Biochemist: The target is an SRPBCC domain-containing protein from Pararhodospirillum.

Target sequence: MSSAVQTVCEINAPPSQVWQVLTDFPRIGTWNTVLQSIRGRAETGAFLLLTVKLEGRPVLFIPARVTECRPETELVWRGSLPGLFAGDHFFRLQAQPDNTTLLTHGEVFSGLLADTVMTPALRETSRRAYEAINTGLKAEVERPLP

Starting binder: PPPLSEEERRWEMFTAIVFIPNLLAQIAALKKEADDDDDEDAEEEIANLKKILPAVVKLLISLEYS

Predicted starting complex, target first:
Amino acid sequence: MSSAVQTVCEINAPPSQVWQVLTDFPRIGTWNTVLQSIRGRAETGAFLLLTVKLEGRPVLFIPARVTECRPETELVWRGSLPGLFAGDHFFRLQAQPDNTTLLTHGEVFSGLLADTVMTPALRETSRRAYEAINTGLKAEVERPLP
Amino acid sequence: PPPLSEEERRWEMFTAIVFIPNLLAQIAALKKEADDDDDEDAEEEIANLKKILPAVVKLLISLEYS
């Protein structure tokens, strides 16, 4: 899809453990450098305020709304300037053999200004940011716990 | 589809308000890069962001009066 960025990551833990770390928003900034904070709850309809740091860019403050929250399966939030631009940021978890999870993590961009906002350079910066989030999430989930 | 609730409308107005300084900060950072290096990609991005800014202002006005 020309209007999307998508990454995949295999995490050596079941979806329940991945979900618990991912949706613990008060601690999200402790395990990755991109999503520095999320204020709000991981539940459908909740309003979120994100603080996002992309490589080489000033910090972005992004109001969003959770549009899907299916426990251990899918989390989607949408940041939108109605009629202009929207980003649907998604995390999808698929249980795999050997007690592992396949994470599909990306964003779908839409609206009249989507191509103007999401230049090839910014799409690549976003892809690297999503990979960095994946790496942080994997490391945090796989860290030995009591 | 139901019209926006008052809370949703306020949130969309808030989003537009927050997006203006987001854009201005991005433009300022890109201008610094373009000045330091004749970077055509940065200049193109600045031009794109400058087109977006008045559209966001117009959206904010329309939400205020809707």

Structural biologist: The structures and binding effects are all predictions rather than measurements, and may be mistaken.

Biochemist: The first step makes A29E and E45F in the binder. What happens?

Structural biologist: The pair is predicted to weaken binding greatly. Originally, A29 in helix 1 rests against target P58, and E45 in helix 2 forms a salt bridge with target R57. The variant cannot be placed reliably on the target. Phenylalanine cannot make that salt bridge, and glutamate brings charge to a nonpolar contact, so either edit could be responsible. The starting design remains our baseline, the best so far, on which the next step builds.

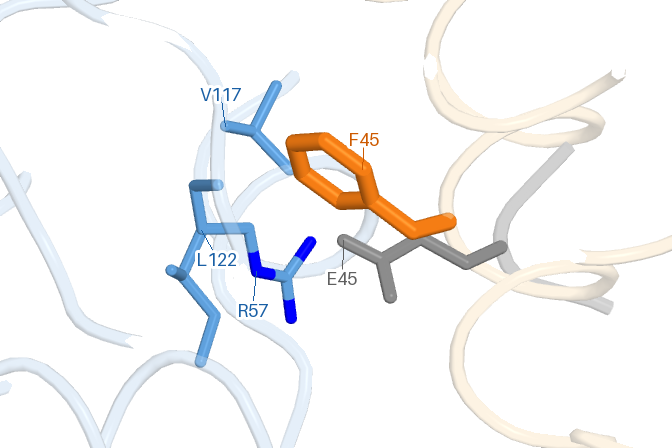
Binder edit E45F with target R57, V117 and L122, showing the old side chain in gray, the new one in orange and target residues in blue. These views use one predicted model apiece and draw its polar contacts as dashes; some don't hold up in repeat predictions, and the text doesn't count them.

Biochemist: What about A28G with E44K?

Structural biologist: That is predicted to be neutral. Neither position 28 in helix 1 nor position 44 in helix 2 makes lasting contact with the target, before or after, which may be why even a charge reversal is tolerated. Neither edit is kept.

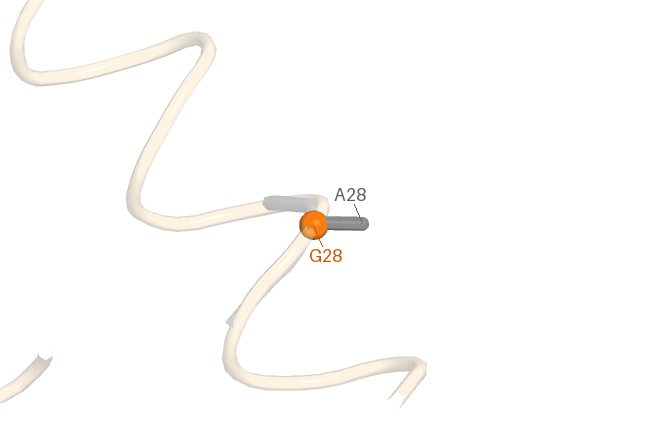
Binder edit A28G, with no target residue near enough to be drawn.

Biochemist: How do A25I and L59K fare?

Structural biologist: They are predicted to diminish binding, so the baseline stands. Position 25 in helix 1 touches target P58 either way. L59 in helix 2 lies against target L81 and L84, whereas lysine keeps L84, loses L81 and hydrogen-bonds to the backbone of target P82. Elsewhere, binder F19 gains contact with target F85, and binder W11 loses its hydrogen bond to the backbone of target A64. A charged residue plausibly suits this leucine patch poorly, though its effect is not isolated.

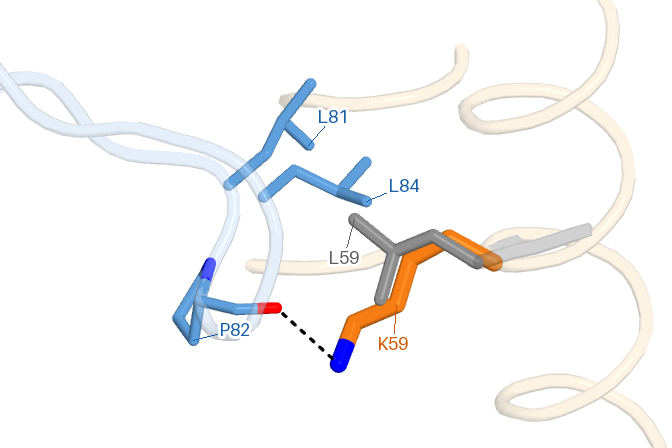
Binder edit L59K with target L81, P82 and L84.

Biochemist: And Q26N together with L59M?

Structural biologist: This step is predicted to be strongly deleterious and is dropped. Q26 in helix 1 hydrogen-bonds to the backbone of target P58 and sits against P58 and L60. Asparagine, one carbon shorter, retains only the packing with P58. Methionine at 59 keeps target L81 and L84 and adds P82, while binder W11 again loses its hydrogen bond. The shorter reach at 26 looks the likelier cause.

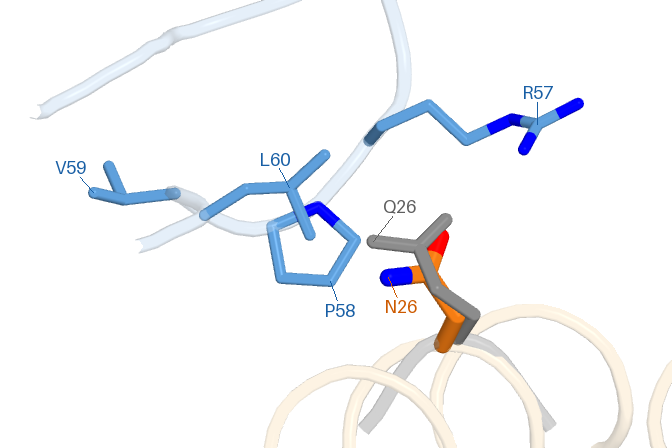
Binder edit Q26N with target R57, P58, V59 and L60.

Biochemist: What follows from N48S and I52R, both in helix 2?

Structural biologist: They are predicted to weaken binding sharply, and neither is carried forward. In the baseline, N48 touches target T116, and I52 nestles among target L113, T116 and V117. No trustworthy arrangement of the complex emerges for the variant, so its contacts are unknown. My inference is that a long, charged arginine is ill suited to that largely nonpolar site, although the serine may contribute.

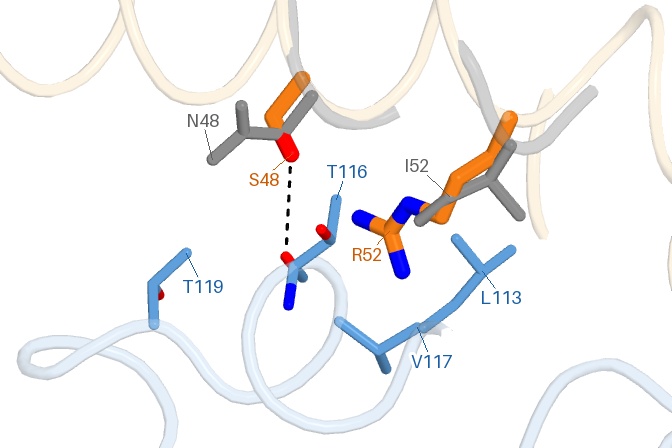
Binder edits I52R and N48S with target L113, T116, V117 and T119.

Biochemist: In helix 1, what do E7F and N22T do?

Structural biologist: The two are predicted to be deleterious, leaving the baseline as it is. Position 7 meets target F47 with either side chain. N22 touches target L60 and hydrogen-bonds to the backbone of target F61; threonine preserves the first contact but not the bond. Binder W11 also loses its bond to target A64. Threonine's hydroxyl probably cannot reach where asparagine's amide does, which may account for part of the loss.

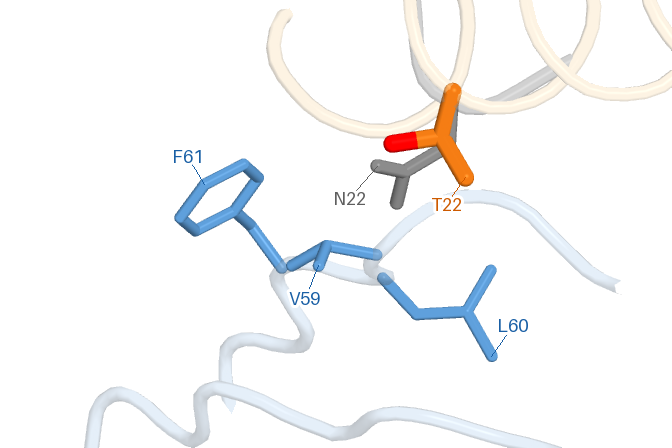
Binder edit N22T with target V59, L60 and F61.

Biochemist: What about M13I and F19W, in the same helix?

Structural biologist: They are predicted to strengthen binding, and both enter the baseline. Position 13 has no stable contact in either form. F19 touches only target L81, but tryptophan spans target L60, I62 and L81. Its larger ring system seems to cover this hydrophobic surface better, making it the probable contributor, though the edits are not separated. Binder W11 loses its hydrogen bond here too, so that loss alone is a poor explanation for the earlier setbacks.

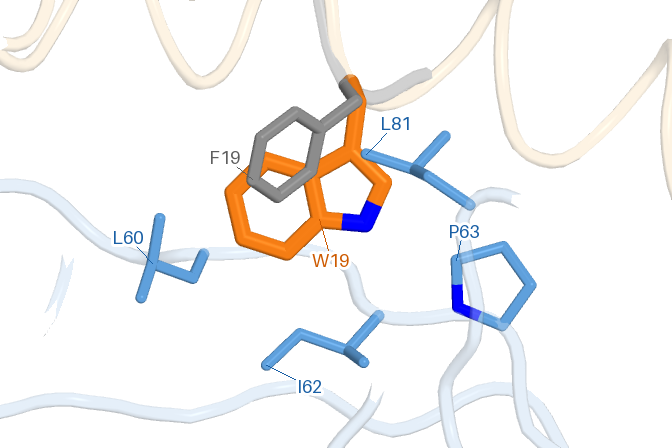
Binder edit F19W with target L60, I62, P63 and L81.

Biochemist: From that baseline, how do F14L and A29G turn out?

Structural biologist: This pair is predicted to diminish binding and is set aside. In helix 1, F14 leans on target P63 and A29 on target P58, and neither replacement holds its contact. Binder E8 gains some packing with target R65, apparently too little to compensate. Proline rings offer nonpolar surface, and the smaller residues probably leave more of it uncovered.

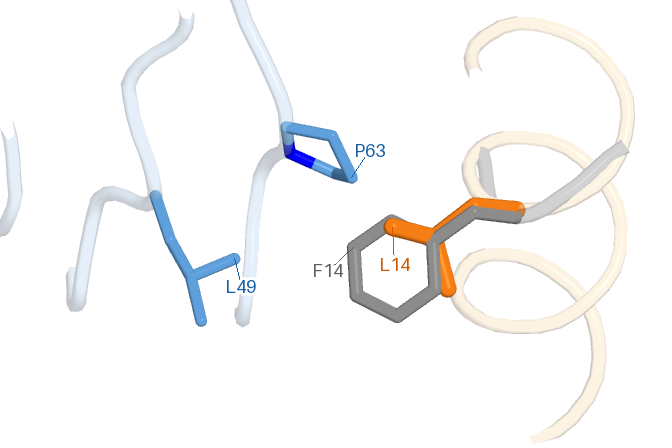
Binder edit F14L with target L49 and P63.

Biochemist: And E12A with F14Y?

Structural biologist: Together they are predicted to boost binding, and the baseline takes both. In helix 1, alanine at 12 keeps the contact with target P82, and tyrosine at 14 keeps the one with target P63. The salt bridge to target R65 passes from binder E8 to binder E7, while binder W11 trades target L48 for A64. Retaining an aromatic ring and removing a charge beside a proline may help, but the contacts do not clearly explain the gain.

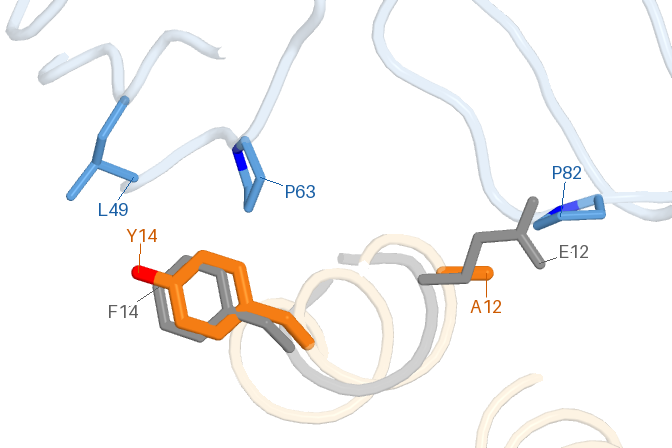
Binder edits F14Y and E12A with target L49, P63 and P82.

Biochemist: What is the effect of E43A and P54A?

Structural biologist: Binding is predicted to stay about the same. These helix 2 positions have no persistent target contact before or after. Binder I52 loses contact with target L113, and binder V56 with target L81, without evident net cost. Replacing a helical proline often steadies a helix, but no advantage shows here, and the baseline is unchanged.

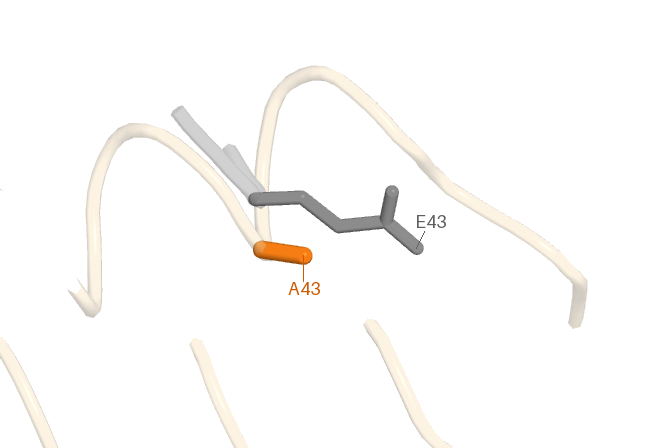
Binder edit E43A, with no target residue close enough to appear.

Biochemist: Staying in helix 2, what about E45D and A55H?

Structural biologist: The step is predicted to be neutral and is not adopted. Aspartate maintains the salt bridge to target R57, suggesting that a shorter acid can serve at 45. Histidine keeps alanine's contact with target L84 and also reaches L113, and binder W11 regains target L48. Extra contacts do not necessarily improve a design.

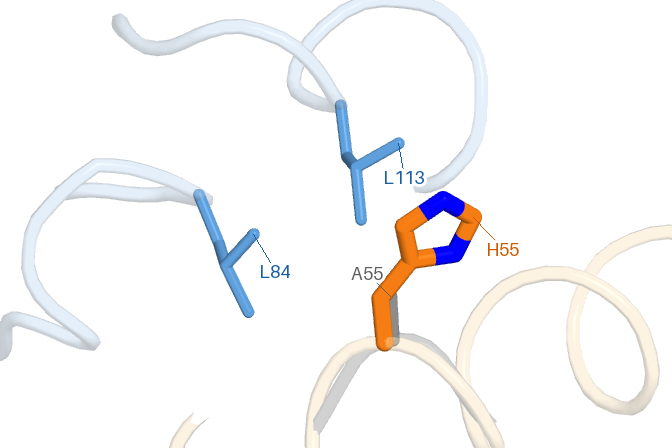
Binder edit A55H with target L84 and L113.

Biochemist: How does the design respond to E7D and I52E?

Structural biologist: These edits are predicted to diminish binding severely, so both are discarded. E7 lies against target F47 and pairs with target R65, and aspartate does neither. Where I52 fits against target L113, T116 and V117, glutamate merely grazes L113 and V117. Binder W19 also loses target L60, and binder V56 loses target L81. Both charges at 52 have now accompanied large setbacks, which suggests a need for a hydrophobic residue, though each comes with another edit.

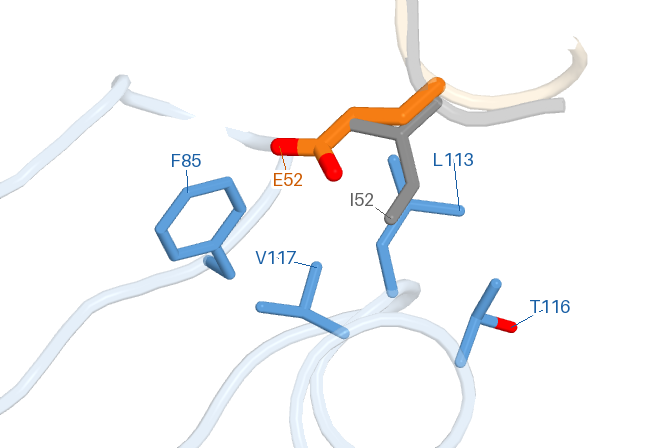
Binder edit I52E with target F85, L113, T116 and V117.

Biochemist: What if A55H is paired with L30A?

Structural biologist: That combination is predicted to leave binding essentially unchanged, and the baseline holds. Position 30 in helix 1 has no regular partner on the target as leucine or alanine. Histidine again adds target L113 to the L84 contact. Position 55 seems to have room for a larger residue without profiting from it.

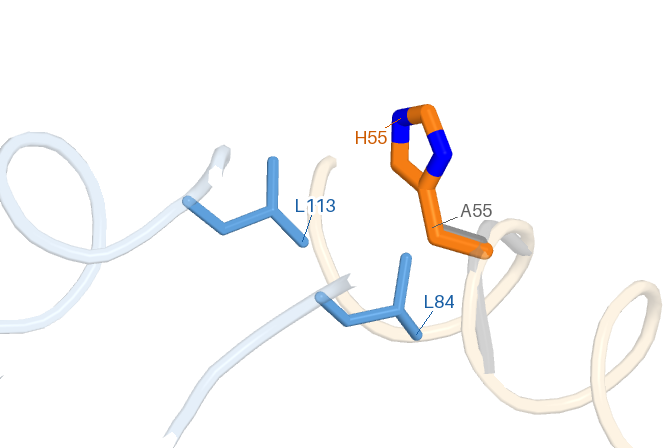
Binder edit A55H beside target L84 and L113.

Biochemist: And A25G with E44D?

Structural biologist: They are predicted to be neutral, and neither is retained. In this baseline A25 only brushes target P58, as does glycine, and neither acid at 44 engages the target steadily. There appears to be little to lose at either position.

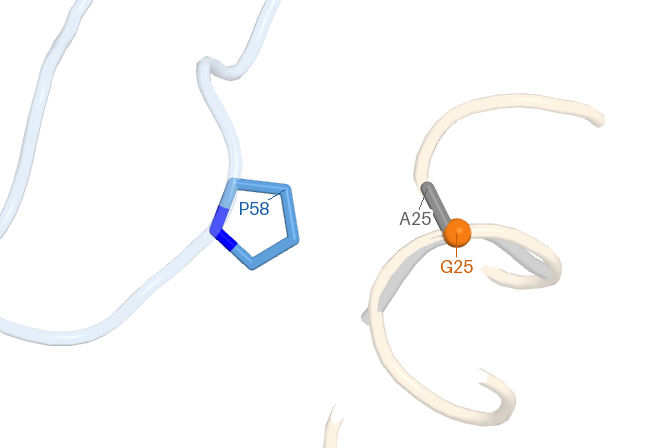
Binder edit A25G with target P58.

Biochemist: What happens when A25G comes with N22G?

Structural biologist: This pairing is predicted to weaken binding, so the baseline stays. Position 25 still skims target P58, but glycine at 22 gives up both the contact with target L60 and the hydrogen bond to target F61. Binder W19 exchanges target L60 and I62 for F85, and binder W11 picks up target L48. Since A25G is tolerated in the previous step, N22G is the likely cause, although two nearby glycines might also loosen the helix.

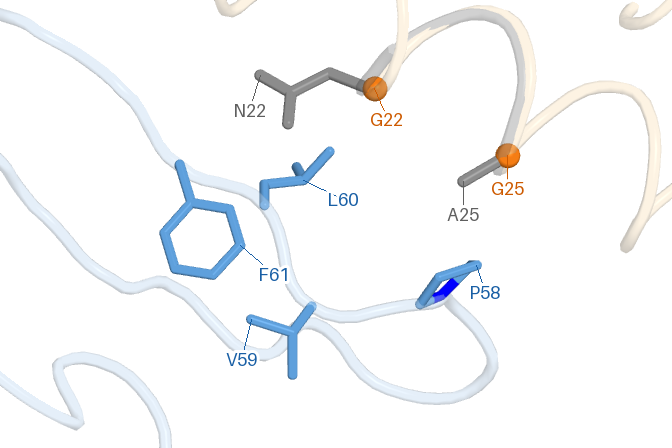
Binder edits N22G and A25G with target P58, V59, L60 and F61.

Biochemist: What do A12Q and Y14S do?

Structural biologist: They are predicted to be deleterious and are not kept. Glutamine at 12 touches target P82, as alanine does. Serine at 14 loses tyrosine's contact with target P63, and binder E7 loses its salt bridge to target R65. Taken with the leucine variant, this suggests that position 14 needs an aromatic ring to reach the proline.

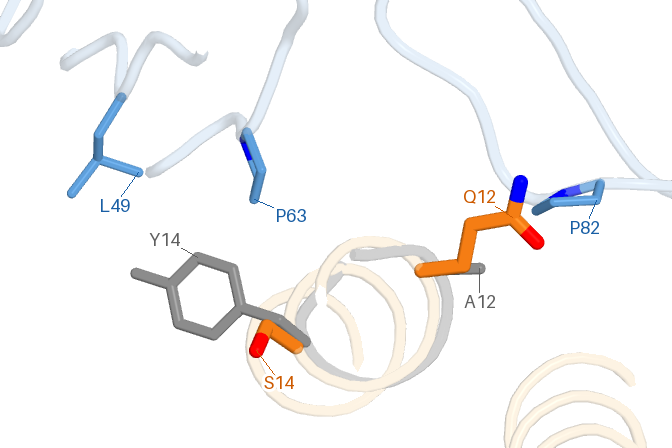
Binder edits A12Q and Y14S with target L49, P63 and P82.

Biochemist: How about T15L and E45V?

Structural biologist: The step is predicted to be highly deleterious, and the baseline remains. T15 in helix 1 sits against target P63 and L81, while E45 pairs with target R57. The variant's position on the target is too uncertain to assign contacts. Leucine may be too bulky for threonine's space, and valine cannot form a salt bridge, but these explanations cannot be separated.

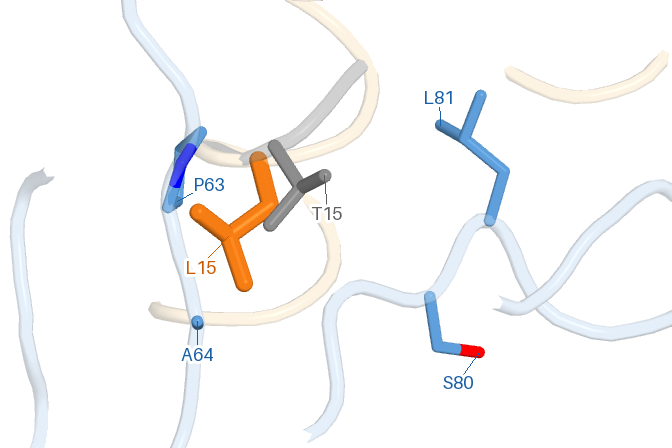
Binder edit T15L, laid onto the earlier design's pose, with target P63, A64, S80 and L81.

Biochemist: Which design is best overall?

Structural biologist: The one carrying E12A, M13I, F14Y and F19W. It is predicted to bind far better than the starting design, and its interface is modelled with confidence.

Final binder: PPPLSEEERRWAIYTAIVWIPNLLAQIAALKKEADDDDDEDAEEEIANLKKILPAVVKLLISLEYS

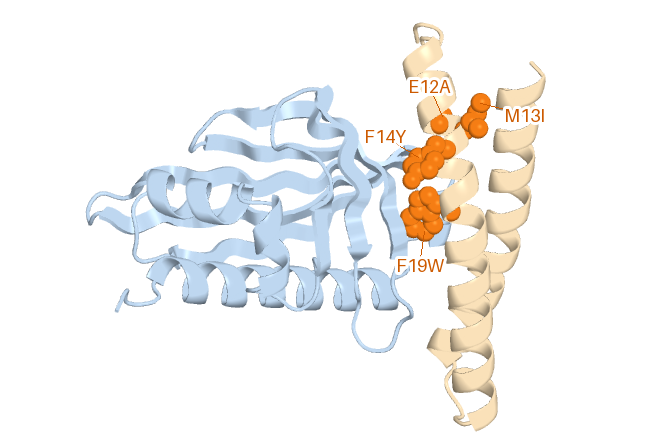
The whole final complex, with the target in pale blue, the binder in pale orange and side chains that differ from the start as orange spheres.

Biochemist: So what does this target want from a binder?

Structural biologist: The predictions favor nonpolar coverage of its strands by helix 1. That means tryptophan at 19 across target L60, I62 and L81, and an aromatic ring at 14 against target P63, best as tyrosine alongside alanine at 12. Binder W11, T15 and V18 also surround that proline, though 11 and 18 are never varied. On helix 2, they favor hydrophobic residues at 52, against target L113, T116 and V117, and at 59, against target L81 and L84.

They also favor polar side chains of suitable reach: asparagine at 22 and glutamine at 26 for the backbone of target F61 and P58, glutamate at 7 for target R65, and either acid at 45 for target R57. Binder positions 28, 30, 43, 44, 54 and 55 tolerate the replacements tried.

The things to avoid appear to be charge at 52 or 59, shorter side chains at 14, 22 or 26, and loss of the acid at 45, with added caution about enlarging 15 or replacing alanine at 29. Because every step combines two edits, these preferences for individual positions remain inferences.